Minibinder variants against a Nitrospinota leucine-rich repeat protein

The target is a leucine-rich repeat domain-containing protein from Nitrospinota, possibly one domain of it: MASVEYLIKQFLTPDRRTLDLSNYNIGDKGVSVLIQSKQLKRLRYLRLPNNNIGDEGAKEIAAAEIFKNLNELDLYSNVISDEGVKAIATSPNFVKLKKLGLYGNLIEDEGAIAIAESEILRKVTHLYISGNRIRKEGIEALKNARCRTRLCHLYVDDLEDLGYVDEDDEDEEEMDFRPVWREEDDE

The starting design is a 68-residue minibinder: QRFLLSPNASPLGKEFYRYVRQFDKGEITFEELEAKYEELLAQAKAEGDSDAVVEIRMFHWHARRAAQ

Predicted structure:
Amino acid sequence: MASVEYLIKQFLTPDRRTLDLSNYNIGDKGVSVLIQSKQLKRLRYLRLPNNNIGDEGAKEIAAAEIFKNLNELDLYSNVISDEGVKAIATSPNFVKLKKLGLYGNLIEDEGAIAIAESEILRKVTHLYISGNRIRKEGIEALKNARCRTRLCHLYVDDLEDLGYVDEDDEDEEEMDFRPVWREEDDE
Amino acid sequence: QRFLLSPNASPLGKEFYRYVRQFDKGEITFEELEAKYEELLAQAKAEGDSDAVVEIRMFHWHARRAAQ
Repeated sequence: MASVEYLIKQFLTPDRRTLDLSNYNIGDKGVSVLIQSKQLKRLRYLRLPNNNIGDEGAKEIAAAEIFKNLNELDLYSNVISDEGVKAIATSPNFVKLKKLGLYGNLIEDEGAIAIAESEILRKVTHLYISGNRIRKEGIEALKNARCRTRLCHLYVDDLEDLGYVDEDDEDEEEMDFRPVWREEDDE
Repeated sequence: QRFLLSPNASPLGKEFYRYVRQFDKGEITFEELEAKYEELLAQAKAEGDSDAVVEIRMFHWHARRAAQ
């Protein structure tokens, strides 16, 4: 298994703005190493999908001042729950964040509500949070946040649409277009 | 399990998601899905479409986990 220091050297872009480390199983321990690298001071785009990162890693990312200039944080397909998401939603380091990827984690309604009510994440325009454990209250909170923020691209599950059918019948219409998107562009 | 695709998803992201749906229904093989993944991801990167890159990788990642 390659060290995190090695992965940074191999995959950090020459302008030092982008680090994309997919599927390296770096874990929370790998995050602890990552946040100490001075090479990441200019980072704007951090992508760590499928790395077995949990709440402790998410808390460390949220607390790391070297990430205060991130425009994009992609943590999809990890093992982050509401505790880790609340740390992200309340971190002053993320006031510049525009895109937040959390698809395929363990987030429930409390985490979704924390994001929806966050005063820190005001600039987020893209939120990828489907494939979690969010139910009606969390989905409604996220949809309502679109009215008060610039969140134009929300990817969340729609339990009420039930665009799926029983396994015995697949003649359903295109459930892909169930509207979670009915917000004005200027808001 | 299905998830809602945002109507604001990129054209390439939407295109890839349709292949994921075909794969889930058994209409294409995993190898065919992989071929489309590589093709559309390369196209998204060549066009500089970062939204499509994220969408395609995310949809593909979950489809692979479901195939296990």

The site spans the target's strands and adjoining loops. It includes a charged patch (R47, E72, D74, K99), a tyrosine-rich surface (Y76, Y103, Y128, Y155) and a loop carrying V156, D157, D158 and D161. Every structure and binding outcome here comes from computational prediction, not measurement. Each trial mutates the best binder so far, called the reference.

Trial 1 makes R57->I in helix 3. The starting design has no reliable pose, so its contacts are unknown. The substitution reduces predicted affinity for the target. The variant cannot be placed reliably either, and no contact explains the loss.

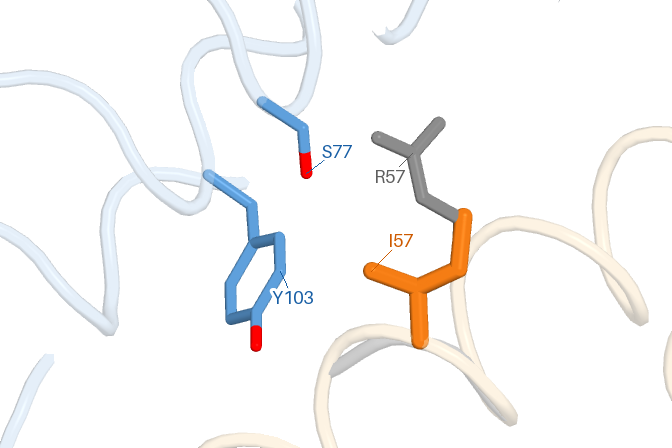
R57->I near target S77 and Y103, with the old binder laid onto the new pose (old side chain gray, new orange, target residues blue). Here and below, any dashes link polar atoms that lie close in one sampled model; the text counts only contacts that most of the models share.

Trial 2 trims a side chain in the N-terminal loop with L4->A. Next to the reference, the variant is predicted to bind about equally well. Its pose remains uncertain, and L4 stays.

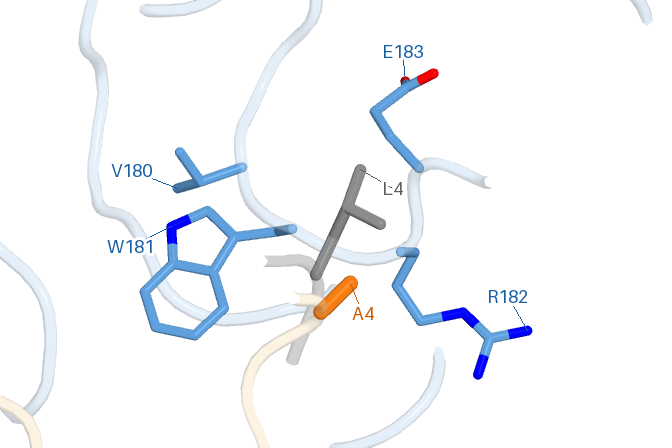
L4->A with target V180, W181, R182 and E183.

Trial 3, W61->Q, exchanges a large aromatic group in helix 3 for an amide. Computationally, this binder compares unfavorably with the reference. Losing nonpolar surface may be the cost, though there is no dependable pose to support that.

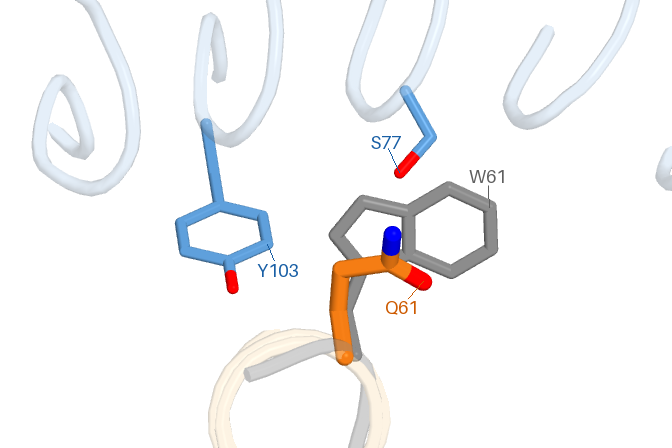
W61->Q near target S77 and Y103, with the old binder laid onto the new pose.

Trial 4 removes a negative charge from helix 3 with D51->N. The substitution is roughly neutral for predicted affinity. The pose is still unresolved, and the starting design remains the reference.

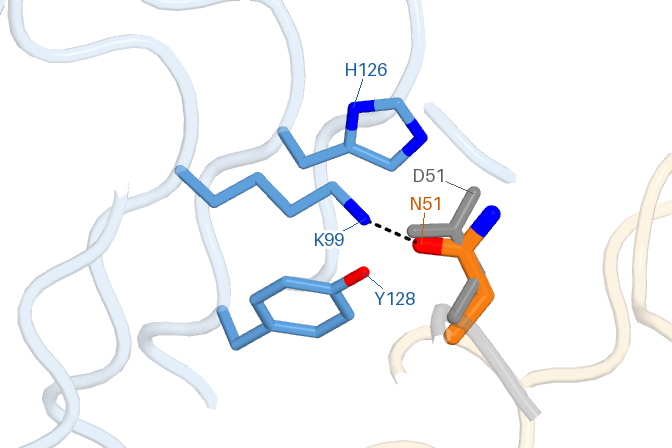
D51->N with target K99, H126 and Y128.

Trial 5 redistributes bulk along the N-terminal loop with F3->V/L4->F/L5->A. The variant is predicted to bind better and becomes the reference. It has a well-defined pose: V3 rests on target S130 and Y155, while F4 lies against target K143 and V156 and forms a backbone-to-backbone hydrogen bond with the latter. A5 only grazes the target. The new pattern probably helps the loop lie along the target's backbone, but no single mutation can take the credit.

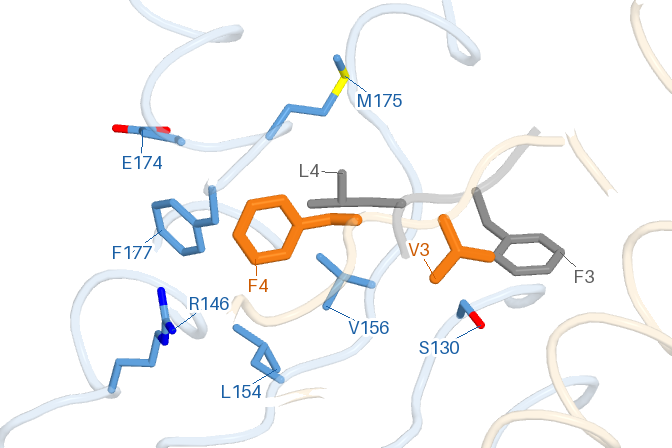
F3->V/L4->F with target S130, R146, L154 and V156.

Trial 6, F4->W, enlarges the ring that touches target K143 and V156. In the computation, this binder compares favorably with the reference and replaces it. W4 keeps those contacts and the backbone bond, and also reaches target L154 and D158. The pose shifts, with binder P7 meeting target H153 and binder R2 losing its salt bridges to target D158 and E160. The indole's broader surface may outweigh that loss.

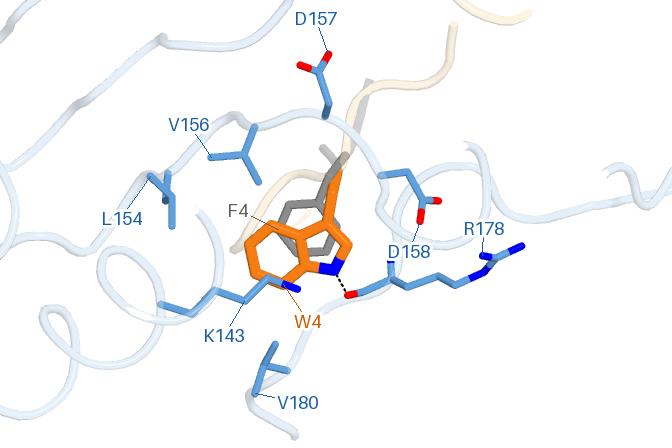
F4->W with target K143, L154, V156 and D158.

Trial 7, W4->L/S50->T, shrinks that tryptophan and adds a methyl group to a helix 3 serine that hydrogen bonds to target K99. The pair reduces predicted affinity and is dropped. T50 keeps the hydrogen bond, whereas L4 retains only the packing and backbone bond with target V156. Reduced packing at position 4 is a plausible cause, although the pose also moves and neither mutation is tested alone.

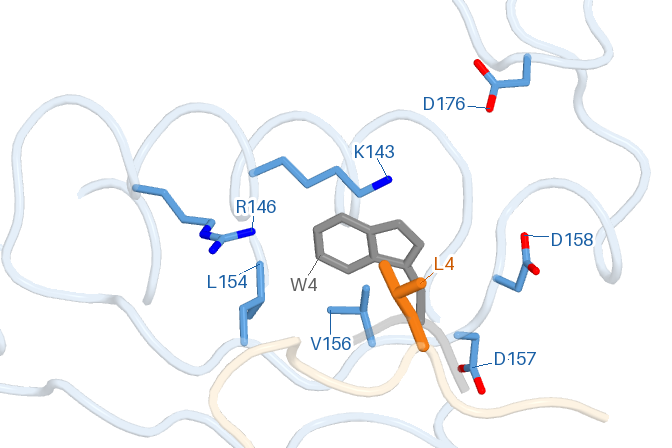
W4->L with target K143, L154, V156 and D158.

Trial 8 makes R2->F/V3->E/A5->L. In the reference, R2 hydrogen bonds through its backbone to target D158 and D161, V3 contacts target S130 and Y155, and A5 contacts target Y155 and F177. The variant is predicted to bind far worse and has no reliable pose. Removing a positive charge and adding a negative one near an acidic target loop may be responsible, but the individual effects cannot be separated.

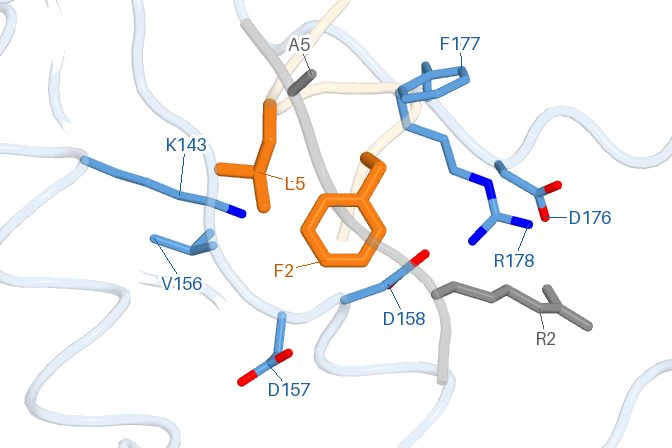
R2->F/A5->L laid onto the earlier design's pose, near target D157, D158 and F177.

Trial 9, N8->W, replaces a loop asparagine that only brushes target F177 and R178. Computed binding compares very unfavorably with the reference, and the binder can no longer be placed with confidence. The loop may lack room for an indole, or may rely on asparagine for its shape.

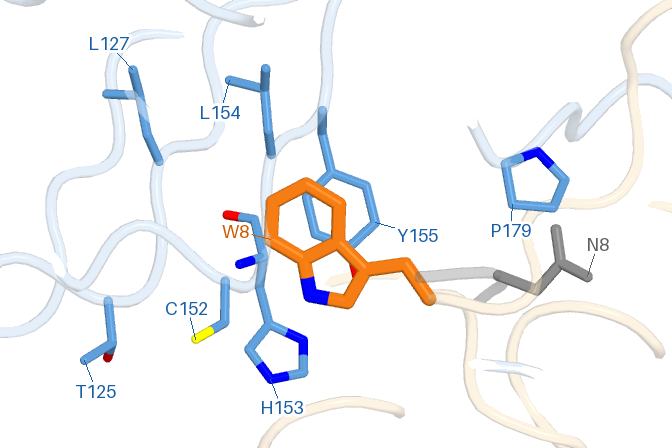
N8->W laid onto the earlier design's pose, near target C152, H153 and Y155.

Trial 10 makes W4->M/A5->L. W4 touches target K143, L154, V156 and D158, and A5 touches target Y155 and F177. The pair enhances predicted affinity and is carried forward. M4 keeps the backbone bond to target V156 and lies against target D158, while L5 makes no lasting contact. In the shifted pose, binder S6 and F59 meet target Y155, and binder N8 hydrogen bonds to the backbone of target C152. The gain may come from this reseating, suggesting that bulk at position 4 is not all that matters.

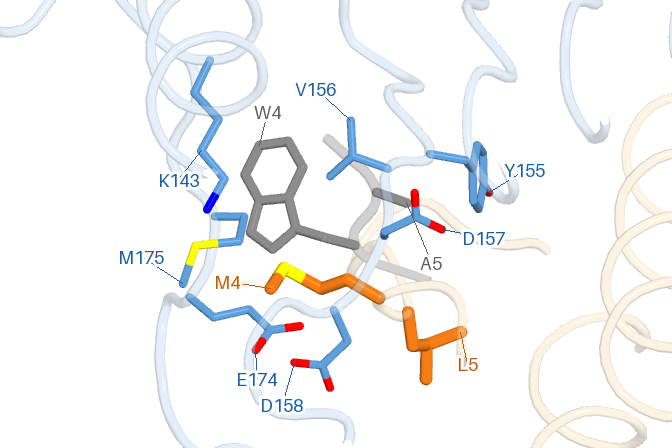
W4->M/A5->L with target K143, Y155, V156 and D158.

Trial 11, M58->F, alters a helix 3 residue nestled among target Y103, Y128 and Y155. Next to the reference, the variant is predicted to bind far worse. No dependable pose remains. Flexible methionine probably fits among these tyrosines in a way that a rigid ring cannot.

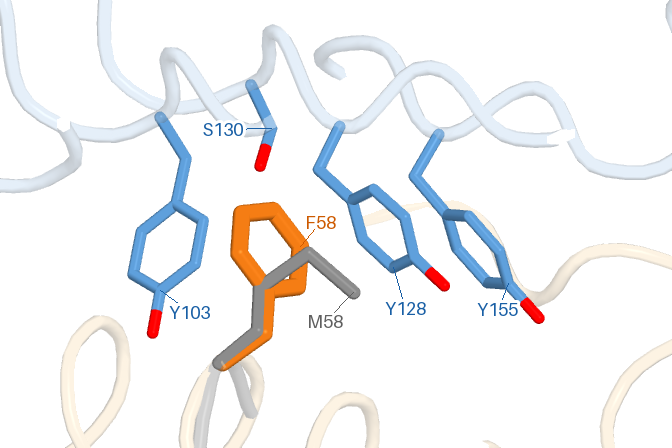
M58->F laid onto the earlier design's pose, near target Y103, Y128 and Y155.

Trial 12 makes Q1->S/V54->D. Q1 rests against target D157, and V54, in helix 3, against target Y128. Computationally, this binder compares favorably with the reference and takes its place. S1 hydrogen bonds to target D157. D54 still touches target Y128 and adds salt bridges to target R47 and K99, while binder S50 regains its bond to that lysine as the pose shifts. The salt bridges likely outweigh repulsion from nearby target E72 and D74, though either mutation could supply the gain.

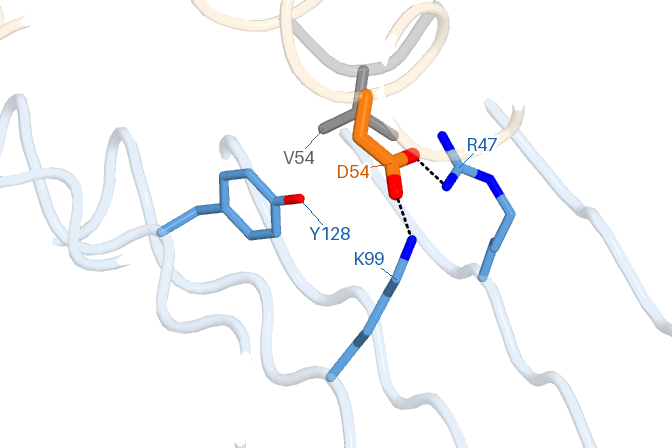
V54->D with target R47, K99 and Y128.

Trial 13, Y17->R, changes a helix 1 residue with no persistent target contact. The substitution sharply reduces predicted affinity. R17 makes no persistent contact either, but the pose moves: binder N8 loses target C152 and H153, and binder W61 loses its hydrogen bond to target S77. The effect appears indirect, perhaps through the binder's own packing.

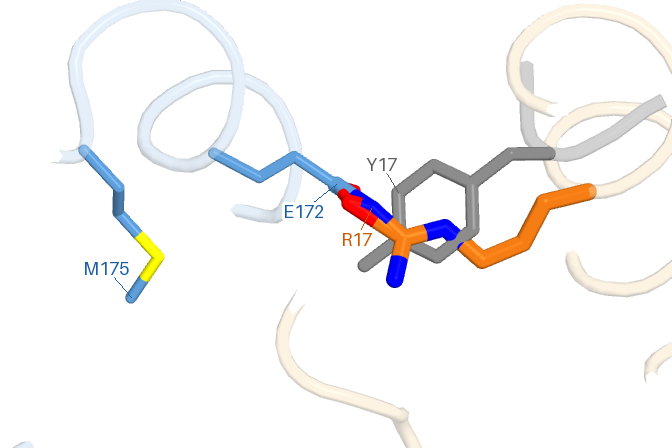
Y17->R with target E172 and M175.

Trial 14, L5->T/P7->Y, changes two loop residues, neither in consistent contact with the target. The variant is predicted to bind far worse than the reference, and its pose is uncertain. Direct contacts do not explain this. Proline's rigidity or leucine's nonpolar bulk may help hold the loop in shape.

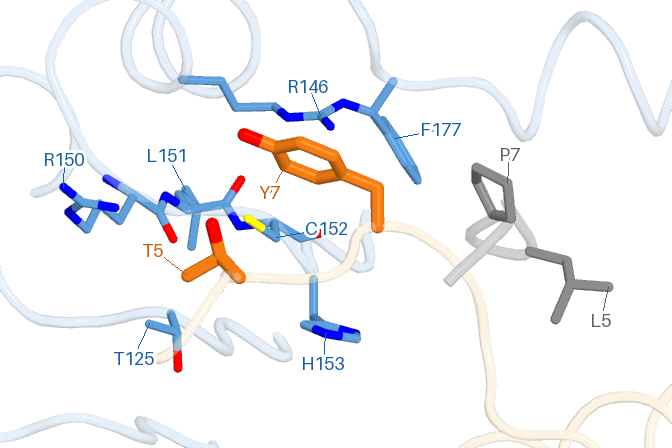
L5->T/P7->Y laid onto the earlier design's pose, near target R146, C152, H153 and F177.

Trial 15, D54->Y, replaces the aspartate that pairs with target R47 and K99. Modelled binding compares unfavorably with the reference, so D54 stays. In a shifted pose, Y54 hydrogen bonds to target E72 and lies against target E72, D74 and Y128. These contacts apparently do not make up for the lost salt bridges.

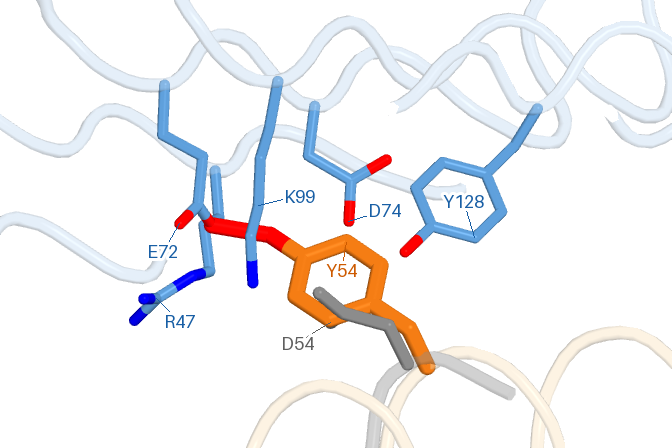
D54->Y with target R47, E72, D74, K99 and Y128.

The best design overall comes from trial 12: SRVMLSPNASPLGKEFYRYVRQFDKGEITFEELEAKYEELLAQAKAEGDSDAVDEIRMFHWHARRAAQ

It differs from the start by Q1->S/F3->V/L4->M/V54->D, with position 5 back at leucine. It is predicted to bind far better than the start, with a confidently modelled interface.

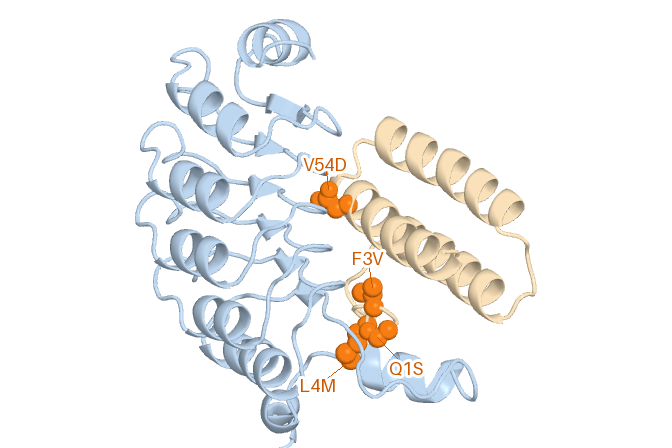
The final complex, with the target pale blue, the binder pale orange and side chains that differ from the start as orange spheres.

The predictions favor a binder that engages this target through both its N-terminal loop and helix 3. In the loop, positions 2 and 4 form backbone hydrogen bonds with target D158 and V156, while S1 and R2 offer polar and positive partners to target D157 and D161. The preferred combination has a compact valine at 3, against target S130 and Y155, and methionine at 4 followed by leucine. With alanine at 5, tryptophan at 4 ranks above phenylalanine.

In helix 3, the predictions favor aspartate at 54 facing target R47 and K99, flexible methionine at 58 among the target's tyrosines, and tryptophan at 61, which covers target Y76, S77, Y103 and G104. Binder S50 and D51 add polar contacts with target K99, and binder E55 and F59 meet target Y155.

They argue against the aromatic replacements tried at 8, 54 and 58, and against the combined loop changes R2->F/V3->E/A5->L and L5->T/P7->Y. Isoleucine at 57 and glutamine at 61 are also disfavored, though tried only in the starting design. Arginine at 17 is best avoided too: a position with no lasting target contact can still matter greatly to predicted binding.